Tuning a helical minibinder against an ESX-1 secretion-associated protein

The starting design was a 72-residue minibinder that laid its first and third helices along the largely helical ESX-1 secretion-associated protein from Mycobacteriaceae. All structures and binding effects described here were computed, not measured.

Target sequence: MPEPLEVDFTGLFMSADHLDMYEAEHTRAHQAANADIEAASSGWVGSPGEAIKGTLSHLQAVASHISNELSHHRDSFRHIGTKCDTIDQDAAAEIIGIRQNL

Starting binder: MSSEAKKIVKAFIKVAKRLANALGIDSDELDELFEALEETDDEEEAVEIAESIIDLLYEEFTEMIREIIFNN

On binder helix 1, Ile8, Phe12, Val15 and Leu19 covered a mostly nonpolar target strip including Ile52, Leu56 and Leu59, while Lys14 and Arg18 formed salt bridges with target Asp36. Helix 3 ran alongside, from Val47 against target Ala51 to Ile69 against target Phe77. In each round, swaps were made in the template, meaning the best binder so far.

1. Glutamate 4, which rested on target Trp44 near the start of helix 1, went to phenylalanine. The variant ranked about level with the template and was not kept. The ring touched Trp44 and also target Ser47, with no evident benefit.

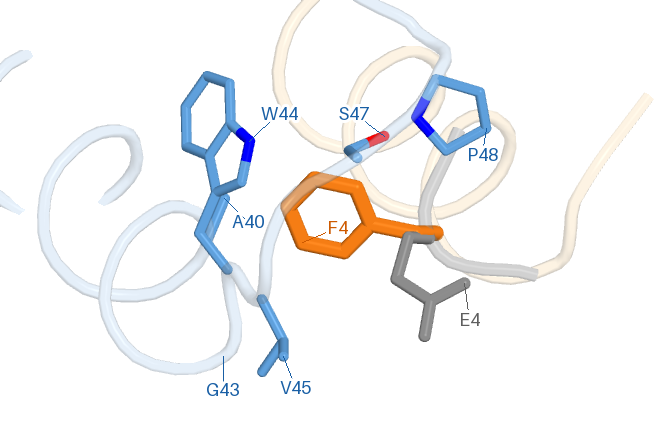
Glutamate 4 to phenylalanine, old side chain gray and new orange, with target residues including Trp44 and Ser47 in blue. Here and below, any dashes link polar atoms that lie close in one sampled model; some don't hold up in repeat predictions, and the text doesn't count them.

2. This round combined valine 15 to aspartate, arginine 18 to valine, valine 47 to alanine and phenylalanine 61 to glutamate. Their target partners included Ile37, Asp36, Ile52 and Leu70, respectively. The variant came out behind in the prediction and could not be placed reliably. Putting charges against nonpolar surface was a plausible cause, though no swap was isolated.

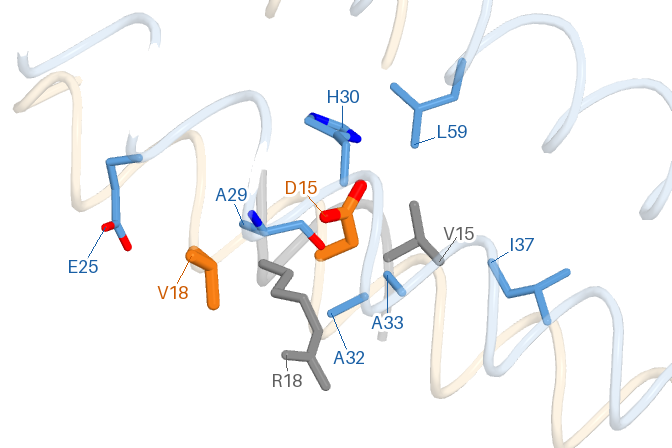
Valine 15 to aspartate and arginine 18 to valine, near target Ala32, Ala33, Ile37 and Leu59.

3. In helix 1, lysine 7 went to arginine and isoleucine 8 to valine. The lysine had grazed target Ala40 and Trp44, and the isoleucine lay against Ile52 and Lys53. The ranking hardly moved, so the template stayed. Val8 kept those partners and added target Trp44 and Leu56, suggesting that a smaller branched residue also fitted.

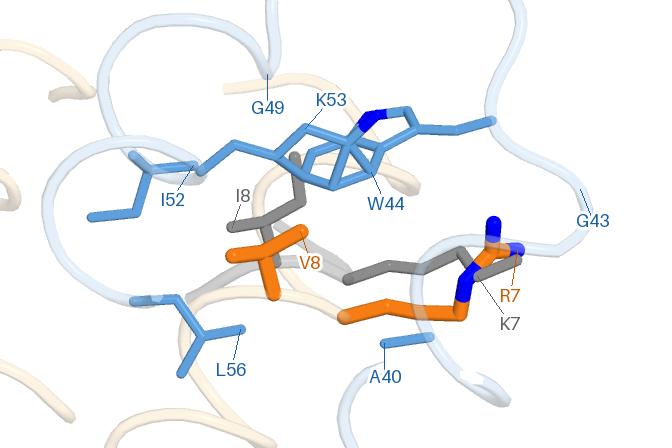
Lysine 7 to arginine and isoleucine 8 to valine, near target Trp44, Ile52, Lys53 and Leu56.

4. The swaps were alanine 5 to leucine, alanine 22 to valine, alanine 50 to leucine and phenylalanine 61 to leucine. On the target, the alanines sat by Ile52, Glu25 and Thr55, respectively, and the ring on Ile66, Glu69 and Leu70. The set was predicted to diminish binding. No dependable pose emerged, leaving both crowding and loss of the ring as possible reasons.

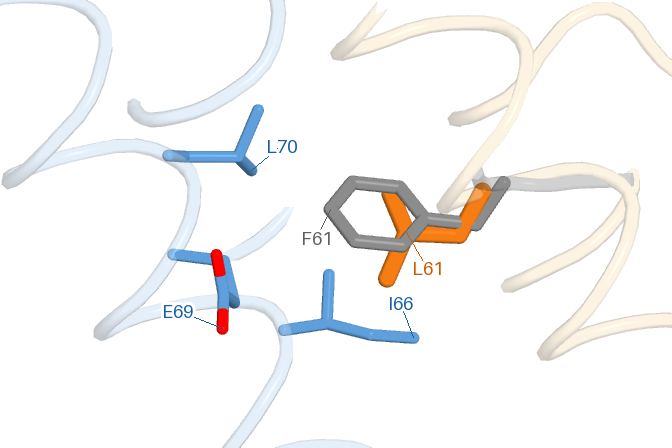
Phenylalanine 61 to leucine, overlaid on the earlier design's pose, with target Ile66, Glu69 and Leu70.

5. Alanine 5 to aspartate was paired with phenylalanine 61 to leucine. The alanine had skimmed target Gly49 and Ile52, far from the ring's seat around Ile66. This pair ranked worse, and its position on the target was uncertain. Either the new charge or the smaller side chain at 61 could have been responsible.

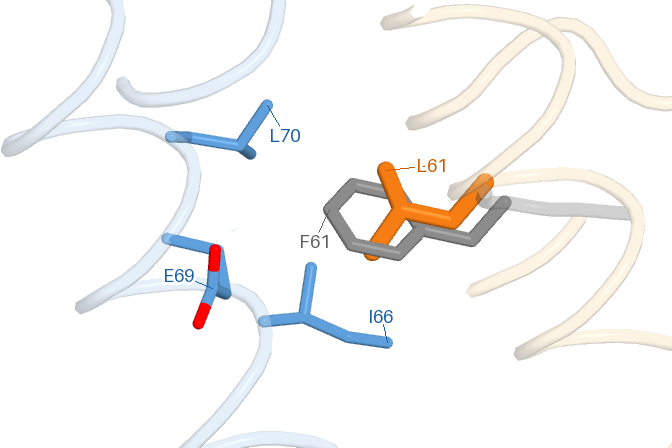
Phenylalanine 61 to leucine beside target Ile66, Glu69 and Leu70.

6. Alanine 11 went to lysine, alanine 16 to arginine, leucine 23 to glutamate and asparagine 72 to tyrosine. The alanines had brushed target Leu56 and Leu59, while the leucine met Ile66 and the asparagine Gly11. The prediction put this variant behind, with no clear binding mode. Charges facing the nonpolar strip were a likely burden, but the individual effects could not be separated.

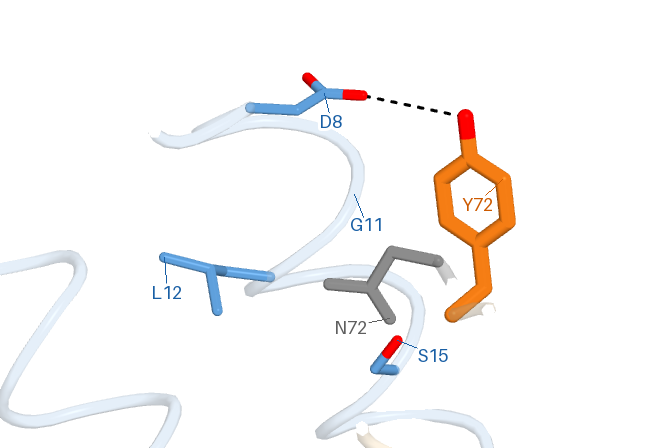
Asparagine 72 to tyrosine, with target Asp8, Gly11, Leu12 and Ser15.

7. Phenylalanine 61 to leucine was made alone, replacing the helix 3 ring that lay on target Ile66, Glu69 and Leu70. It ranked worse and gave no trustworthy pose. Leucine is also hydrophobic, so the ring's size or flat shape probably mattered. This swap could have sufficed to explain rounds 4 and 5.

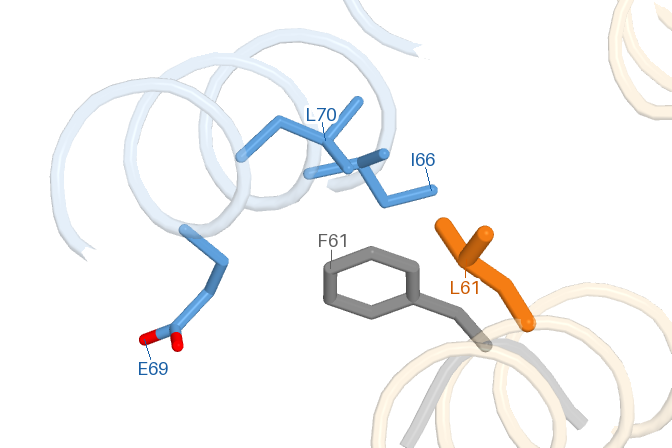
Target Ile66, Glu69 and Leu70 around the swap of phenylalanine 61 to leucine.

8. Valine 47, touching target Ala51, Ile52 and Thr55 from helix 3, was changed to alanine. Predicted binding was about the same, and the template stood. Ala47 reached only Ala51, and binder Glu4 left target Trp44, but binder Ile54 picked up Thr55, perhaps compensating.

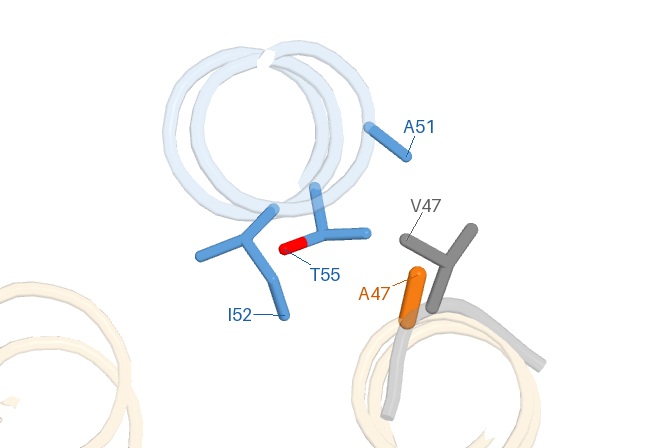
Valine 47 to alanine, with target Ala51, Ile52 and Thr55.

9. Alanine 46 to aspartate and leucine 57 to arginine altered helix 3 residues in faint contact with target Ile52 and Leu59, respectively. Together they were predicted to diminish binding, and the complex could not be modelled with confidence. The charges may have disturbed the nonpolar interface or the binder's own core.

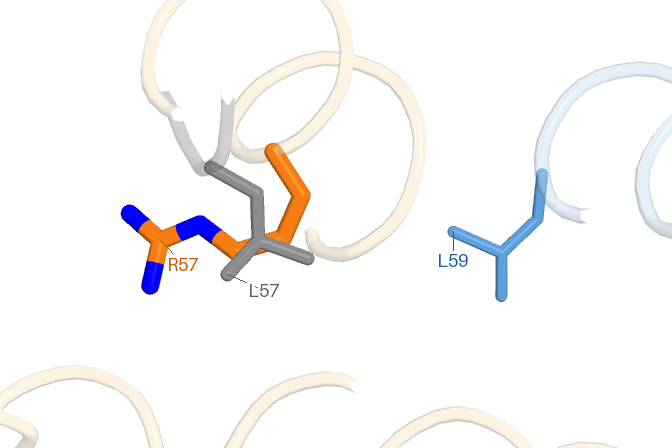
Leucine 57 to arginine beside target Leu59.

10. Phenylalanine 61 to asparagine came with asparagine 72 to aspartate. The former had covered target Ile66, Glu69 and Leu70, and the latter had touched Gly11. The variant came out behind in the prediction, without a settled placement. Given round 7, losing the ring was the likelier cause.

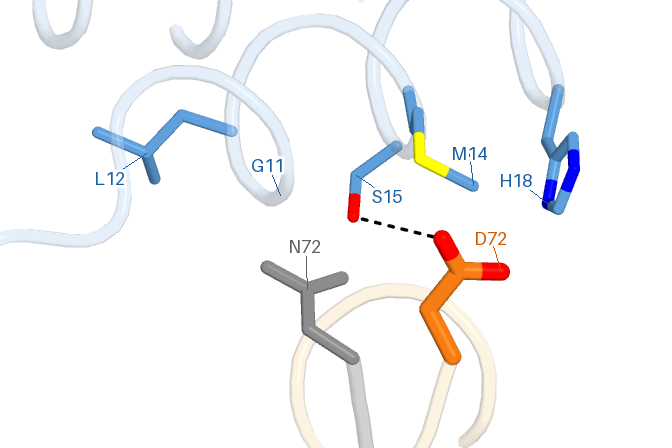
Asparagine 72 to aspartate, near target Gly11, Ser15 and His18.

11. Late in helix 3, methionine 64, which leaned on target Tyr22, went to valine. The result was roughly a tie, and methionine was retained. Valine still reached Tyr22, so this contact apparently did not need a long side chain.

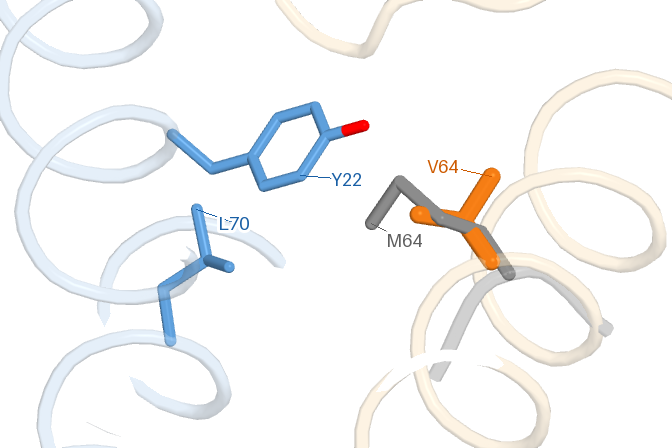
Methionine 64 to valine, with target Tyr22 and Leu70.

12. Valine 15 went to isoleucine and alanine 16 to serine. The valine had nestled among target Ala33, Ile37 and Leu59, with the alanine just reaching Leu59. The pair ranked much like the template and was dropped. Both positions kept their partners, consistent with modest changes in size, although binder Glu4 lost target Trp44.

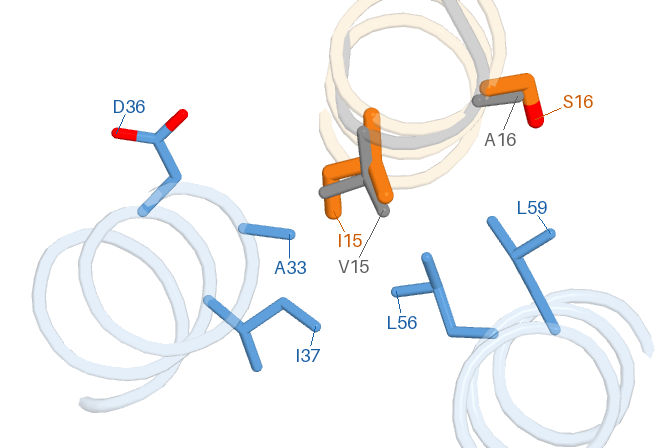
Valine 15 to isoleucine and alanine 16 to serine, near target Ala33, Ile37 and Leu59.

13. Arginine 18, which touched target Ala32 and paired with Asp36, was changed to histidine. The prediction came out about even, so arginine stayed. His18 lay on target Ala29 without the salt bridge, and contacts shifted at binder Leu19 and Ile68. That bridge seemed dispensable, perhaps because binder Lys14 also paired with Asp36.

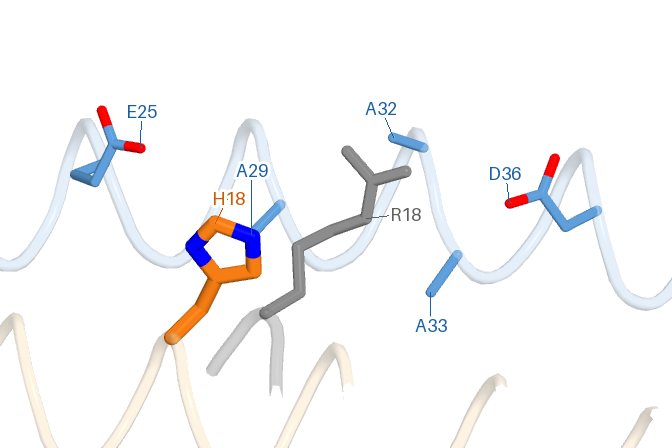
Arginine 18 to histidine, near target Ala29, Ala32 and Asp36.

14. Lysine 7 to glutamate reversed a charge that only skirted target Ala40 and Trp44. It was predicted to boost binding and became the template. Glu7 itself hardly met Trp44, but binder Ala11 now packed against that ring as Glu4 let go, and binder Leu19 gained target His30. Helix 1 may have settled differently, since Glu7's own contacts did not explain the gain.

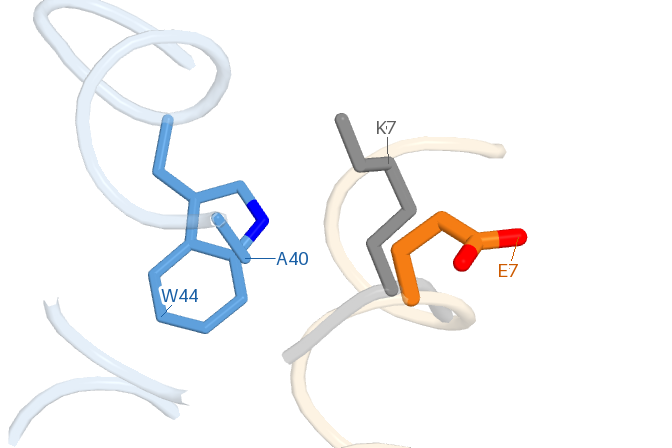
Lysine 7 to glutamate, with target Ala40 and Trp44.

15. Asparagine 72 to aspartate was tried alone. In this template, the terminal asparagine touched target Gly11 and hydrogen-bonded to Ser15. The ranking was essentially unchanged, and the swap was not adopted. Asp72 hydrogen-bonded to target Ser15 and His18, but such bonds at a chain end probably gained little in competition with water.

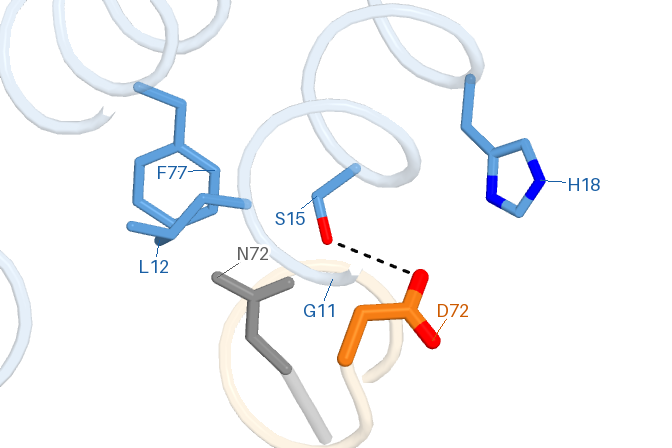
Asparagine 72 to aspartate among target Gly11, Leu12, Ser15 and His18.

16. Valine 15, seated against target Ala33, Ile37 and Leu59, went to threonine. This ranked better and was carried forward. Thr15 kept Ala33 and Leu59 but lost Ile37, while binder Arg18 gained a hydrogen bond to the backbone of target Ala32 and binder Ile69 met target His73. Threonine keeps valine's branched shape with a hydroxyl replacing a methyl, which may have allowed a better seating than the bulkier isoleucine of round 12.

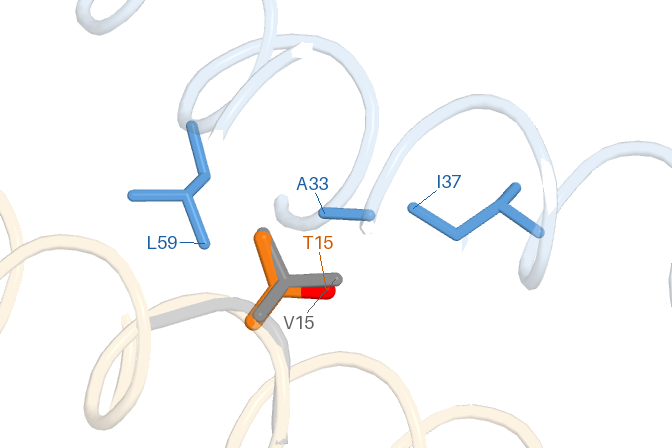
Valine 15 to threonine, with target Ala33, Ile37 and Leu59.

17. Glutamate 4 to threonine accompanied phenylalanine 12 to leucine. The glutamate now lay on target Ser47, and the ring on Thr55, Leu56 and Leu59. The pair came out ahead in the prediction and entered the template. Thr4 met target Trp44 and Pro48, and Leu12 kept the ring's partners. Binder Ile8 gained target Gly49, and binder Glu43 hydrogen-bonded to the target backbone at Ala51 and Ile52, though binder Ser2 and Ala50 lost contacts. Smaller side chains may have let this end sit closer, but neither swap could be credited alone.

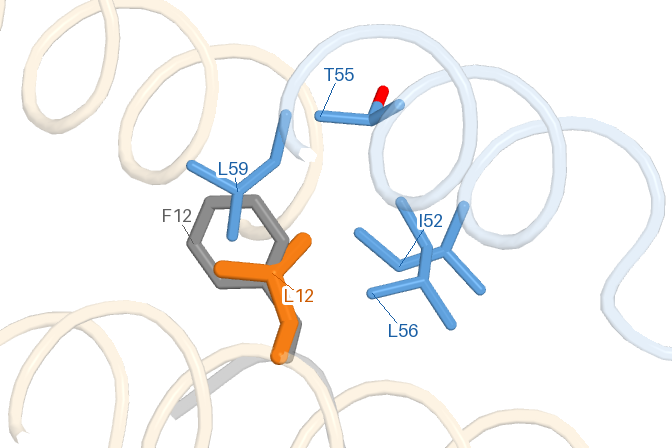
Phenylalanine 12 to leucine, with target Ile52, Thr55, Leu56 and Leu59.

18. Serine 2 went to threonine, threonine 4 to glutamine, valine 47 to alanine and isoleucine 54 to methionine. The first two had sat by the target's Pro48 loop, the valine on Ala51 and Ile52, and the isoleucine on His58, Leu59 and Val62. This variant ranked far worse. Gln4 and binder Ala11 lost target Trp44, Ala47 lost Ile52, and Met54 traded Val62 for Thr55. Binder Ile8 also left target Gly49, and Arg18 lost its backbone hydrogen bond. Alanine at 47 had been tolerated on an earlier template, so the other swaps or the accumulated losses probably did the damage.

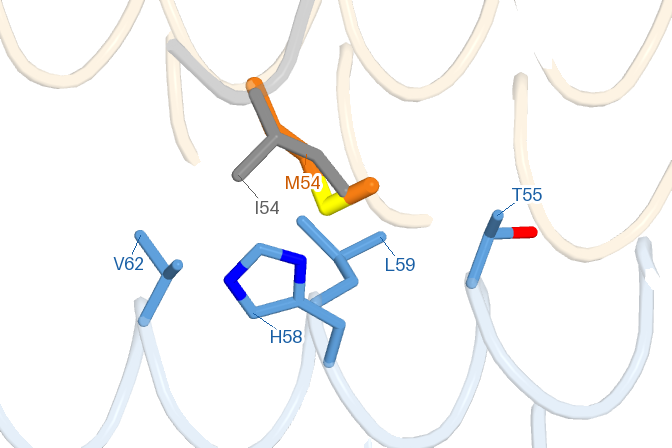
Isoleucine 54 to methionine, with target Thr55, His58, Leu59 and Val62.

19. The swaps were valine 9 to alanine, leucine 19 to serine, phenylalanine 34 to tyrosine and glutamate 44 to aspartate. The valine had touched target Ile52, and the leucine His26, Ala29, His30, Leu59 and Ala63. The others, in helices 2 and 3, had no lasting target contact. The set was predicted to boost binding and was kept. Ser19 hydrogen-bonded to target His26, which binder Ala22 now also touched, and binder Ala50 regained target Thr55. Ala9 only grazed Ile52, while Tyr34 and Asp44 stayed off the interface. A polar partner may have suited His26, though no swap was tested separately.

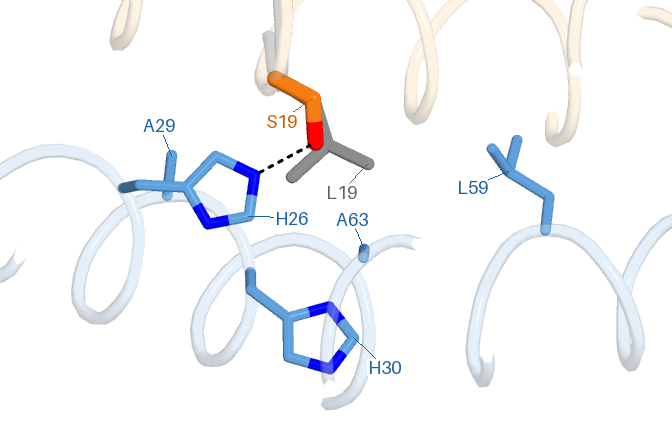
Leucine 19 to serine, with target His26, Ala29, His30, Leu59 and Ala63.

The round 19 design was the best overall, ranking far better than the start with a confidently predicted interface. It carried the new residues Thr4, Glu7, Ala9, Leu12, Thr15, Ser19, Tyr34 and Asp44.

Final binder: MSSTAKEIAKALIKTAKRSANALGIDSDELDELYEALEETDDEDEAVEIAESIIDLLYEEFTEMIREIIFNN

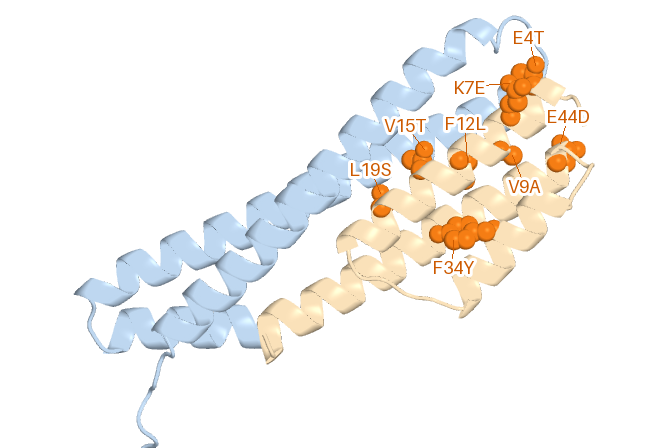
The final complex, target pale blue and binder pale orange, with side chains changed from the start as orange spheres.

For this target, the predictions favored a long hydrophobic face on binder helix 3: Ile54 against target Leu59 and Val62, Tyr58 against His65 and Ile66, and Ile68 and Ile69 reaching Tyr22 and Phe77. The clearest preference was for the aromatic ring of binder Phe61, since every variant lacking it ranked worse. Binder positions 47 and 64 each tolerated a smaller nonpolar residue when changed alone.

On helix 1, they favored compact nonpolar residues at 8, 11 and 12 over the target's Trp44 to Leu59 surface, glutamate at 7 and threonine at 15, with a positive residue remaining near target Asp36. Binder Thr4, Leu12 and the hydrogen-bonding Ser19 were supported only as parts of combinations. The predictions argued against shrinking Phe61 and, less directly, against new charges on the nonpolar face or combined swaps that loosened packing on target Trp44, Ile52 and Val62.